Scientist: The target is a tRNA-specific adenosine deaminase from Ignavibacteriota: MNFHQQMMAIALEEAAIAVSKGEVPIGAVITIGDEIIARAHNLTETNKSPLAHAELLAIEKAASVLNEIRLAGCTLYVTLEPCLMCTGGIVLARIEQVFFGCRDPKAGACRTLYEAADDNRLNHQSIVREGIMEEECSAILQNFFQDLRKKKKSK

The starting minibinder is: GQEEEEEEMERDLKELEKMEKNFNPTERETWQRILEMVRNRRESGGSSESTLQAIILLLKIFLKFVKERREREAQQQQ

A model of the two together, with the target as the first chain:
């Protein structure tokens, strides 16, 4: 397995931790070179915050580790395609590369609804790669929402 | 059902236990995180099916990665 798959597998570890907390299973990892400098998962329910997405939490941790607002040379791996909010955070943080596992048909802003991470009109463009461990990233979400629907009502 | 998934988890755990002595440091960290998730689920009564499914997914990914690493190293032996 190549380095990018290894990093996405770690993001999936974070997503699994989110499942155990009743959170939507989205995980994120930020690297500089071969070094992991942040990992996070969705905490919107836990923190009662619509902003507590895996990507933004990882960006905040990475900024703290580097003591920088610009994450130059960093790569973000996230299990689900970033929404518009998180894509904005990625660009503002000057992240060099974004890898995501599976598309978000309802909110994806990197390739699905928008192409906001690499729009030439912006002050920064991130390199976007998709489909890393796509089946696994999709499966953890599908399993979570299927189980959530079962708990809401016996069929 | 959940019983079949529990058996699947146990089979994968046993297979990885046989490989444990040869894990590299990164693999040991992943292994310990998985074992902690398994323990925490069992201590909570083992009721969350989505947590069980997430653990199984991680076990399958981890098993695949460990087997592929060992295959690469076997091909590179002098």
């Amino acid at each position: 397995m190549n380095f990018h798959q290894q990093m996405m597998a770690i993001a999936l570890e974070e997503a699994a931790i989110a499942v155990s907390k009743g959170e939507v299973p989205i995980g994120a990892v930020i690297t500089i070179g071969d070094e992991i400098i942040a990992r996070a998962h969705n905490l919107t329910e836990t923190n009662k915050s619509p902003l507590a997405h895996a990507e933004l939490l990882a960006i905040e941790k990475a900024a703290s580790v580097l003591n920088e607002i610009r994450l130059a040379g960093c790569t973000l791996y996230v299990t689900l395609e970033p929404c518009l909010m998180c894509t904005g955070g990625i660009v503002l943080a000057r992240i060099e590369q974004v890898f995501f596992g599976c598309r978000d048909p309802k909110a994806g802003a990197c390739r699905t609804l928008y192409e906001a991470a690499d729009d030439n009109r912006l002050n920064h463009q991130s390199i976007v790669r998709e489909g890393i461990m796509e089946e696994e990233c999709s499966a953890i979400l599908q399993n979570f929402f299927q189980d959530l629907r079962k708990k809401k009502k016996s069929k | 059902g959940q019983e079949e998934e529990e058996e699947e988890m146990e089979r994968d755990l046993k297979e990885l236990e046989k490989m444990e002595k040869n894990f590299n440091p990164t693999e040991r960290e992943t292994w310990q995180r998985i074992l902690e998730m398994v323990r925490n689920r069992r201590e909570s009564g083992g009721s969350s099916e989505s947590t069980l499914q997430a653990i199984i997914l991680l076990l399958k990914i981890f098993l695949k990665f460990v087997k592929e690493r060992r295959e690469r190293e076997a091909q590179q032996q002098q």

Colleague: The structures are models, so every effect on binding is a prediction rather than a measurement.

Scientist: The binder's Ser50, in its third helix, touches and hydrogen-bonds to the target's Asp147. What does S50V do?

Colleague: It is predicted to destabilize the complex. Valine rests against the target's Val19, Phe144 and Asp147 but has no hydroxyl, so the lost hydrogen bond probably outweighs the added packing.

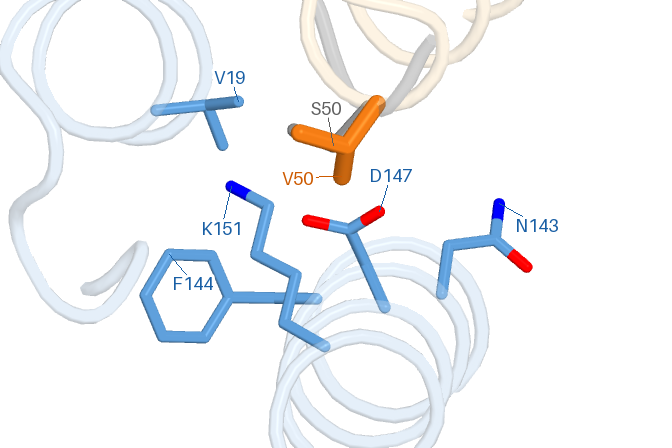
S50V near the target's Val19, Phe144 and Asp147, with the old side chain gray, the new one orange and target residues blue. These views use one predicted model apiece and draw its polar contacts as dashes; the text goes by what most predictions agree on, which may be fewer bonds.

Scientist: Further along that helix, Lys64 lies against the target's Met1. What about K64N?

Colleague: Computed binding goes down sharply, and no reliable pose emerges. Asparagine is shorter, uncharged and less comfortable in a helix, any of which could matter.

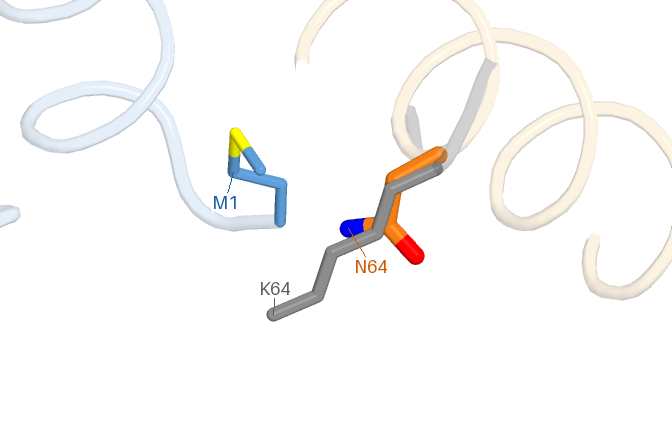
K64N beside the target's Met1.

Scientist: The binder's Ala54, also in the third helix, nestles among the target's Ala16, Val19 and Ile140. How does A54M fare?

Colleague: The swap is predicted to destabilize the complex severely, leaving the binder's placement uncertain. Methionine is probably too large for a spot where the helix sits so close.

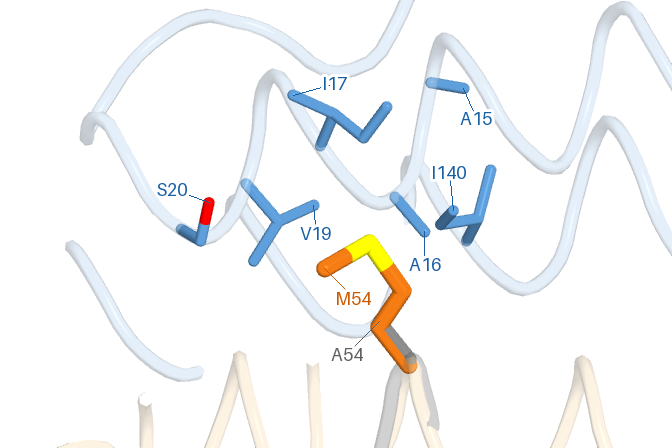
A54M laid onto the earlier design's pose, near the target's Ala16, Val19, Ser20 and Ile140.

Scientist: And A54G, facing those same three residues?

Colleague: Computed binding again goes far down, without a dependable pose. Glycine removes the methyl group and makes the helix more flexible, so smallness alone seems insufficient.

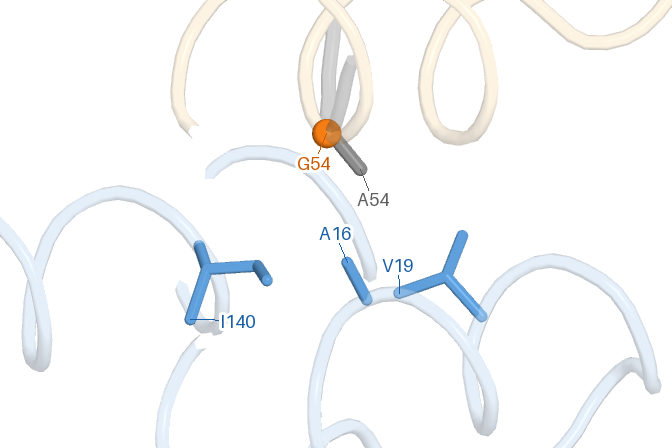
A54G with the target's Ala16, Val19 and Ile140.

Scientist: In the binder's second helix, Thr30 both presses on and hydrogen-bonds to the target's Glu13. What happens with T30S?

Colleague: It is predicted to stabilize the complex, and joins the parent sequence, the best design so far. Serine keeps the hydrogen bond and gives up the packing. Perhaps the hydroxyl does the useful work, and threonine's branching suits the helix less well.

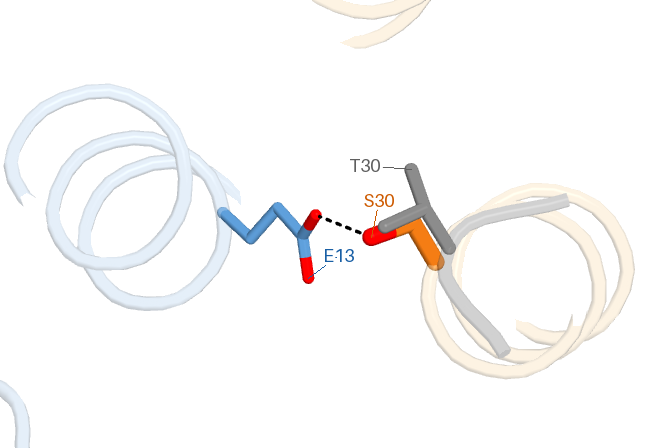
T30S beside the target's Glu13.

Scientist: Back at the binder's Lys64, which touches the target's Met1, what does K64R give?

Colleague: Computed binding holds about level, so lysine stays. Arginine keeps that contact and adds a salt bridge to the target's Glu136, with no clear benefit. Considering asparagine too, a long, positive side chain seems to suit the position.

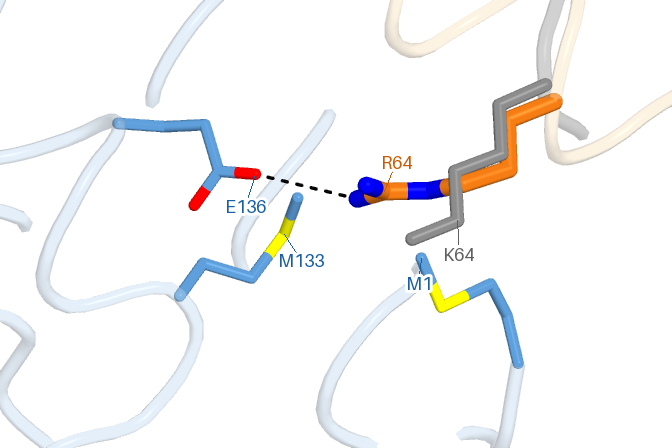
K64R with the target's Met1, Met133 and Glu136.

Scientist: The binder's neighboring Phe65 spreads across the target's Met1, Gln5, Gln6 and Ala9. What about F65M?

Colleague: Computed binding goes up, and the parent sequence now carries T30S/F65M. Methionine touches only Met1 of those, while the binder's Ile61 also gains contact with Met1. A flexible chain may settle here more easily than a rigid ring, despite covering less surface.

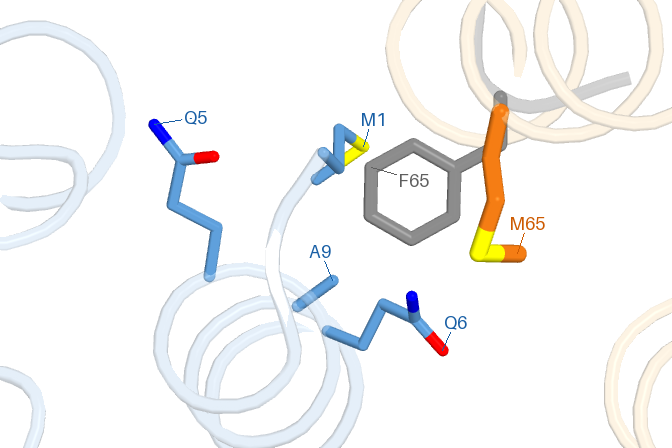
F65M with the target's Met1, Gln5, Gln6 and Ala9.

Scientist: Ser44, in the binder's second helix, has no consistent contact with the target. Does S44Q matter?

Colleague: The complex is predicted to be about as stable, so serine remains. Glutamine finds no steady partner either, which probably explains it. Elsewhere, the binder's Arg33 loses its salt bridge to the target's Glu13, and its Leu57 loses touch with the target's Ile140, at no evident cost.

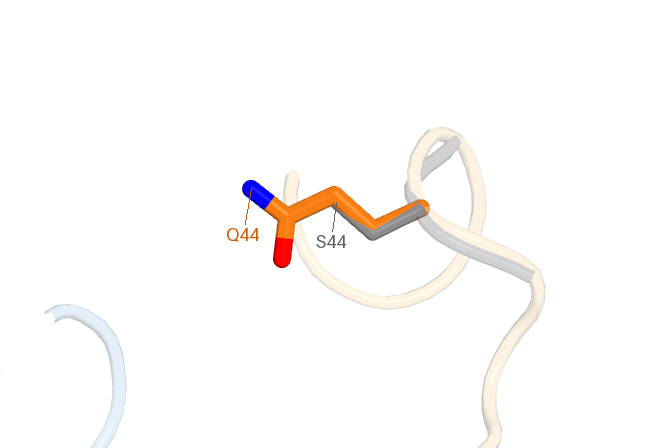
S44Q, with no target residue close enough to be drawn.

Scientist: Met37, in the same helix, lies on the target's Ala16 and Ile17. How does M37R do?

Colleague: A steep drop in computed binding follows, with no trustworthy pose. Those target residues are nonpolar and would offer little compensation for burying arginine's charge.

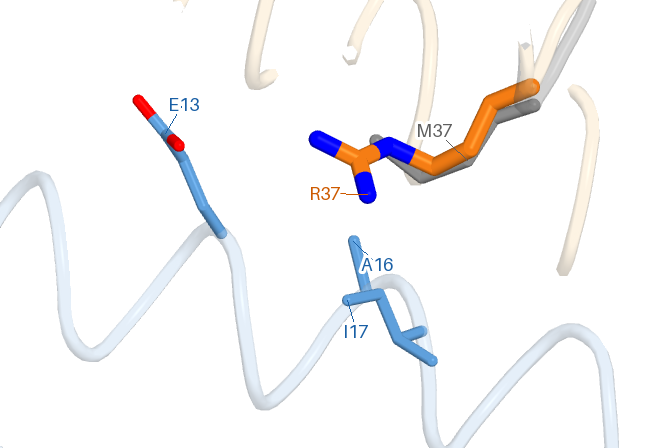
M37R near the target's Glu13, Ala16 and Ile17.

Scientist: What does A54E do, where the binder's alanine meets the target's Ala16, Val19 and Ile140?

Colleague: It is predicted to destabilize the complex greatly, and the binding arrangement becomes unclear. Glutamate would bring both bulk and charge into a tight, nonpolar spot. Together with methionine and glycine, this suggests a methyl group is the size that fits.

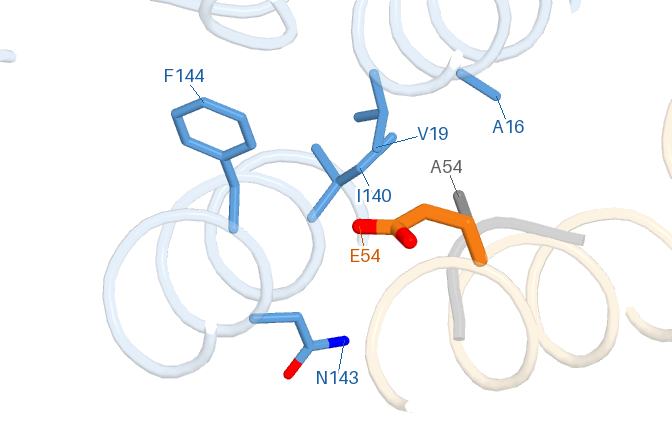
A54E among the target's Ala16, Val19, Ile140 and Phe144.

Scientist: Returning to the binder's Ser50 and its hydrogen bond with the target's Asp147, what about S50H?

Colleague: Computed binding goes down. Histidine leans on the target's Phe144, Asp147 and Leu148 but forms no hydrogen bond, and the binder's Ala54 loses contact with the target's Ile140. As with valine, packing apparently cannot replace the polar link.

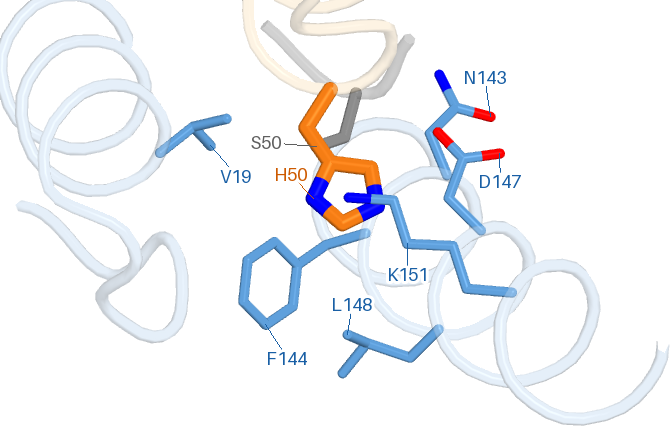
S50H near the target's Phe144, Asp147 and Leu148.

Scientist: Leu57, midway along the binder's third helix, rests on the target's Glu136 and Ile140. What comes of L57Y?

Colleague: Strong destabilization of the complex is predicted, with no convincing placement. Tyrosine's long, rigid ring may not fit where leucine does.

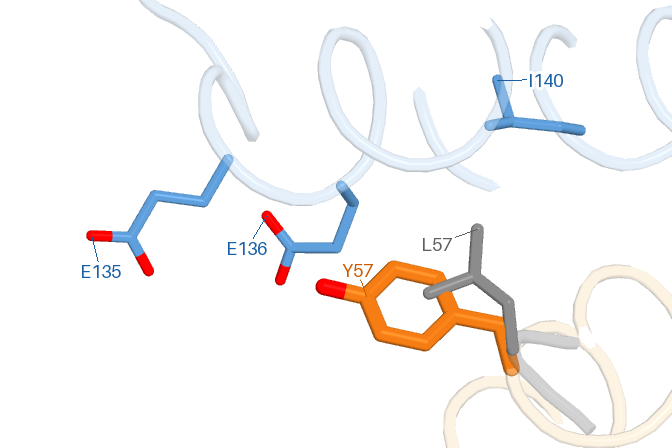
L57Y near the target's Glu135, Glu136 and Ile140.

Scientist: And S50K, replacing the binder's serine that bonds to the target's Asp147?

Colleague: There is little change in computed binding, so the parent sequence keeps serine. Lysine hydrogen-bonds to the backbone of the target's Phe144 and packs against Phe144 and Leu148, though the binder's Ala54 and Ile61 lose touch with the target's Ile140 and Met1, respectively. A hydrogen bond may be what sets serine and lysine apart from valine and histidine.

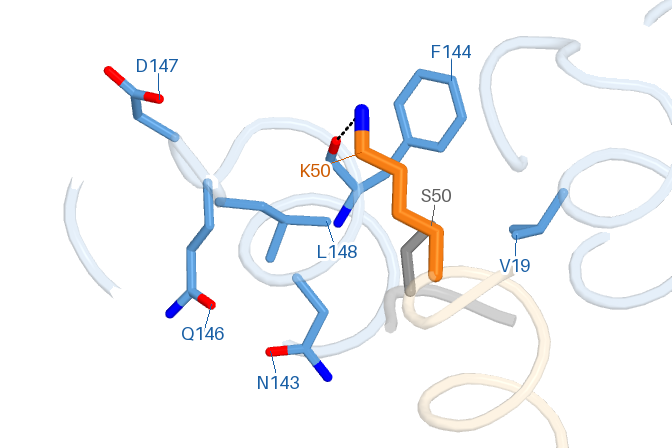
S50K near the target's Phe144, Asp147 and Leu148.

Scientist: What does L57E do to the binder's contact with the target's Glu136 and Ile140?

Colleague: Computed binding goes down a long way. Glutamate holds neither contact, and others rearrange: the binder's Arg33 trades the target's Glu13 for Glu14, and its Glu29 pairs with the target's Arg39. Repulsion from Glu136 and lost nonpolar packing are plausible causes. Given tyrosine's result, both shape and chemistry seem to count.

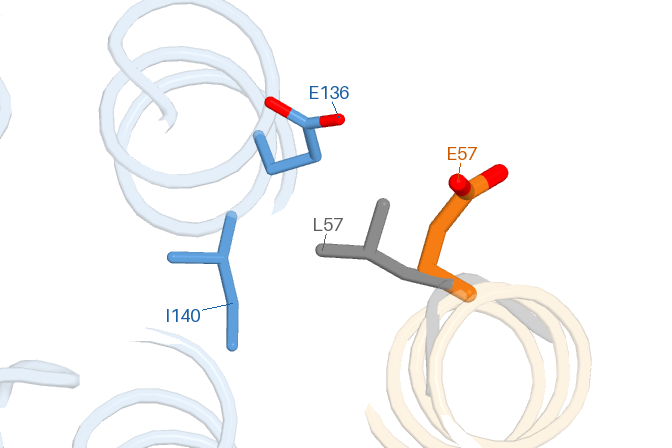
L57E with the target's Glu136 and Ile140.

Scientist: Thr51, in the binder's third helix, sits against the target's Ser20. How about T51A?

Colleague: Predicted stability is essentially unchanged, and threonine stays. Alanine only grazes the target's Val19. The binder's Ser50 gains a backbone hydrogen bond to the target's Asp147, while its Ala54 and Leu57 lose contact with the target's Val19 and Ile140, respectively. These shifts may cancel, or the Ser20 contact may contribute little.

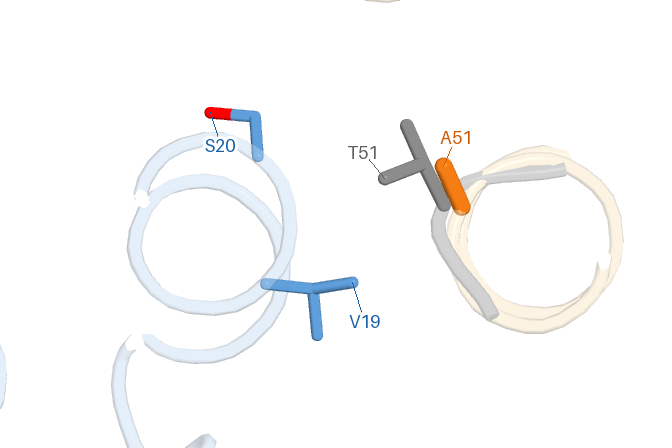
T51A beside the target's Val19 and Ser20.

Scientist: Arg33, in the binder's second helix, forms a salt bridge with the target's Glu13 and lies against its like-charged Arg39. What happens with R33Y?

Colleague: The swap is predicted to destabilize the complex. Tyrosine packs against the target's Ile17 and Arg39 and removes the like-charge pairing, but gives up the salt bridge. Positive charge near Glu13 probably helps, although that bridge also vanishes with S44Q without a clear penalty.

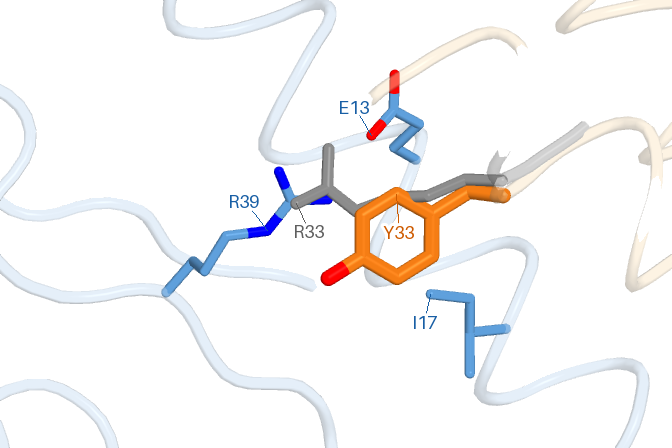
R33Y with the target's Glu13, Ile17 and Arg39.

Scientist: Glu49, in the binder's third helix, only brushes the target's Asp147. What does E49R do?

Colleague: Computed binding stays much the same, so the swap is not kept. Arginine ends up near the target's Lys150, another positive charge. With like charges close by either way, neither residue seems to offer an advantage.

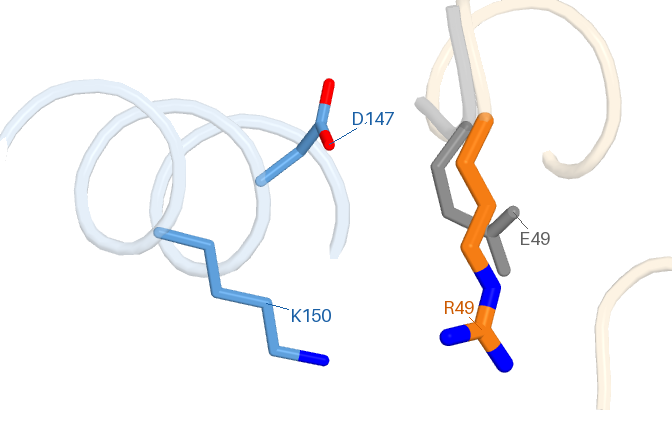
E49R near the target's Asp147 and Lys150.

Scientist: Which design comes out best overall?

Colleague: The one carrying T30S/F65M, with computed binding far above the start and a confidently modeled interface: GQEEEEEEMERDLKELEKMEKNFNPTERESWQRILEMVRNRRESGGSSESTLQAIILLLKIFLKMVKERREREAQQQQ

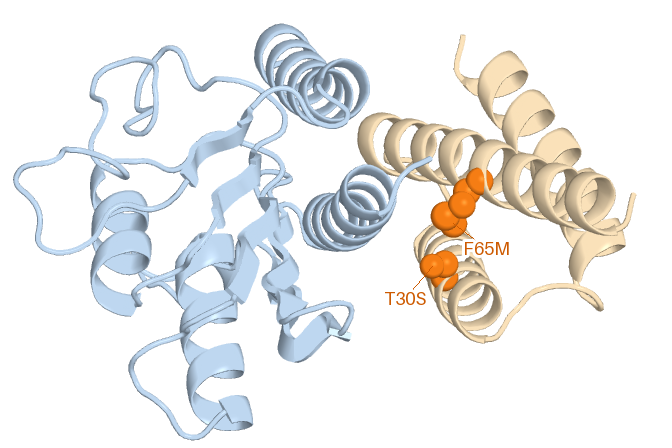
The whole final complex, with the target pale blue, the binder pale orange and the side chains that differ from the start as orange spheres.

Scientist: So what does this target want from a binder?

Colleague: The predictions favor a close-fitting, nonpolar center. The binder needs alanine at 54 against the target's Ala16, Val19 and Ile140, leucine at 57 against Glu136 and Ile140, and a nonpolar chain like methionine at 37 over Ala16 and Ile17. The binder's Leu58 and Ile61 extend this surface, and its Gln53 and Glu68 also make contact, though none of those four is varied.

Around that center, the models prefer the binder's Ser30 and Arg33 facing the target's Glu13, and a hydrogen-bond donor such as serine or lysine at binder position 50. Near the target's Met1, they favor lysine or arginine at 64 and methionine over phenylalanine at 65. Binder positions 44, 49 and 51 tolerate the one swap tried at each.

The predictions argue against charge at 37, 54 or 57, extra bulk at 54 or 57, glycine at 54 and asparagine at 64. They also disfavor trading the polar interactions at 33 and 50 for packing alone, since touching more of the target does not by itself raise computed binding.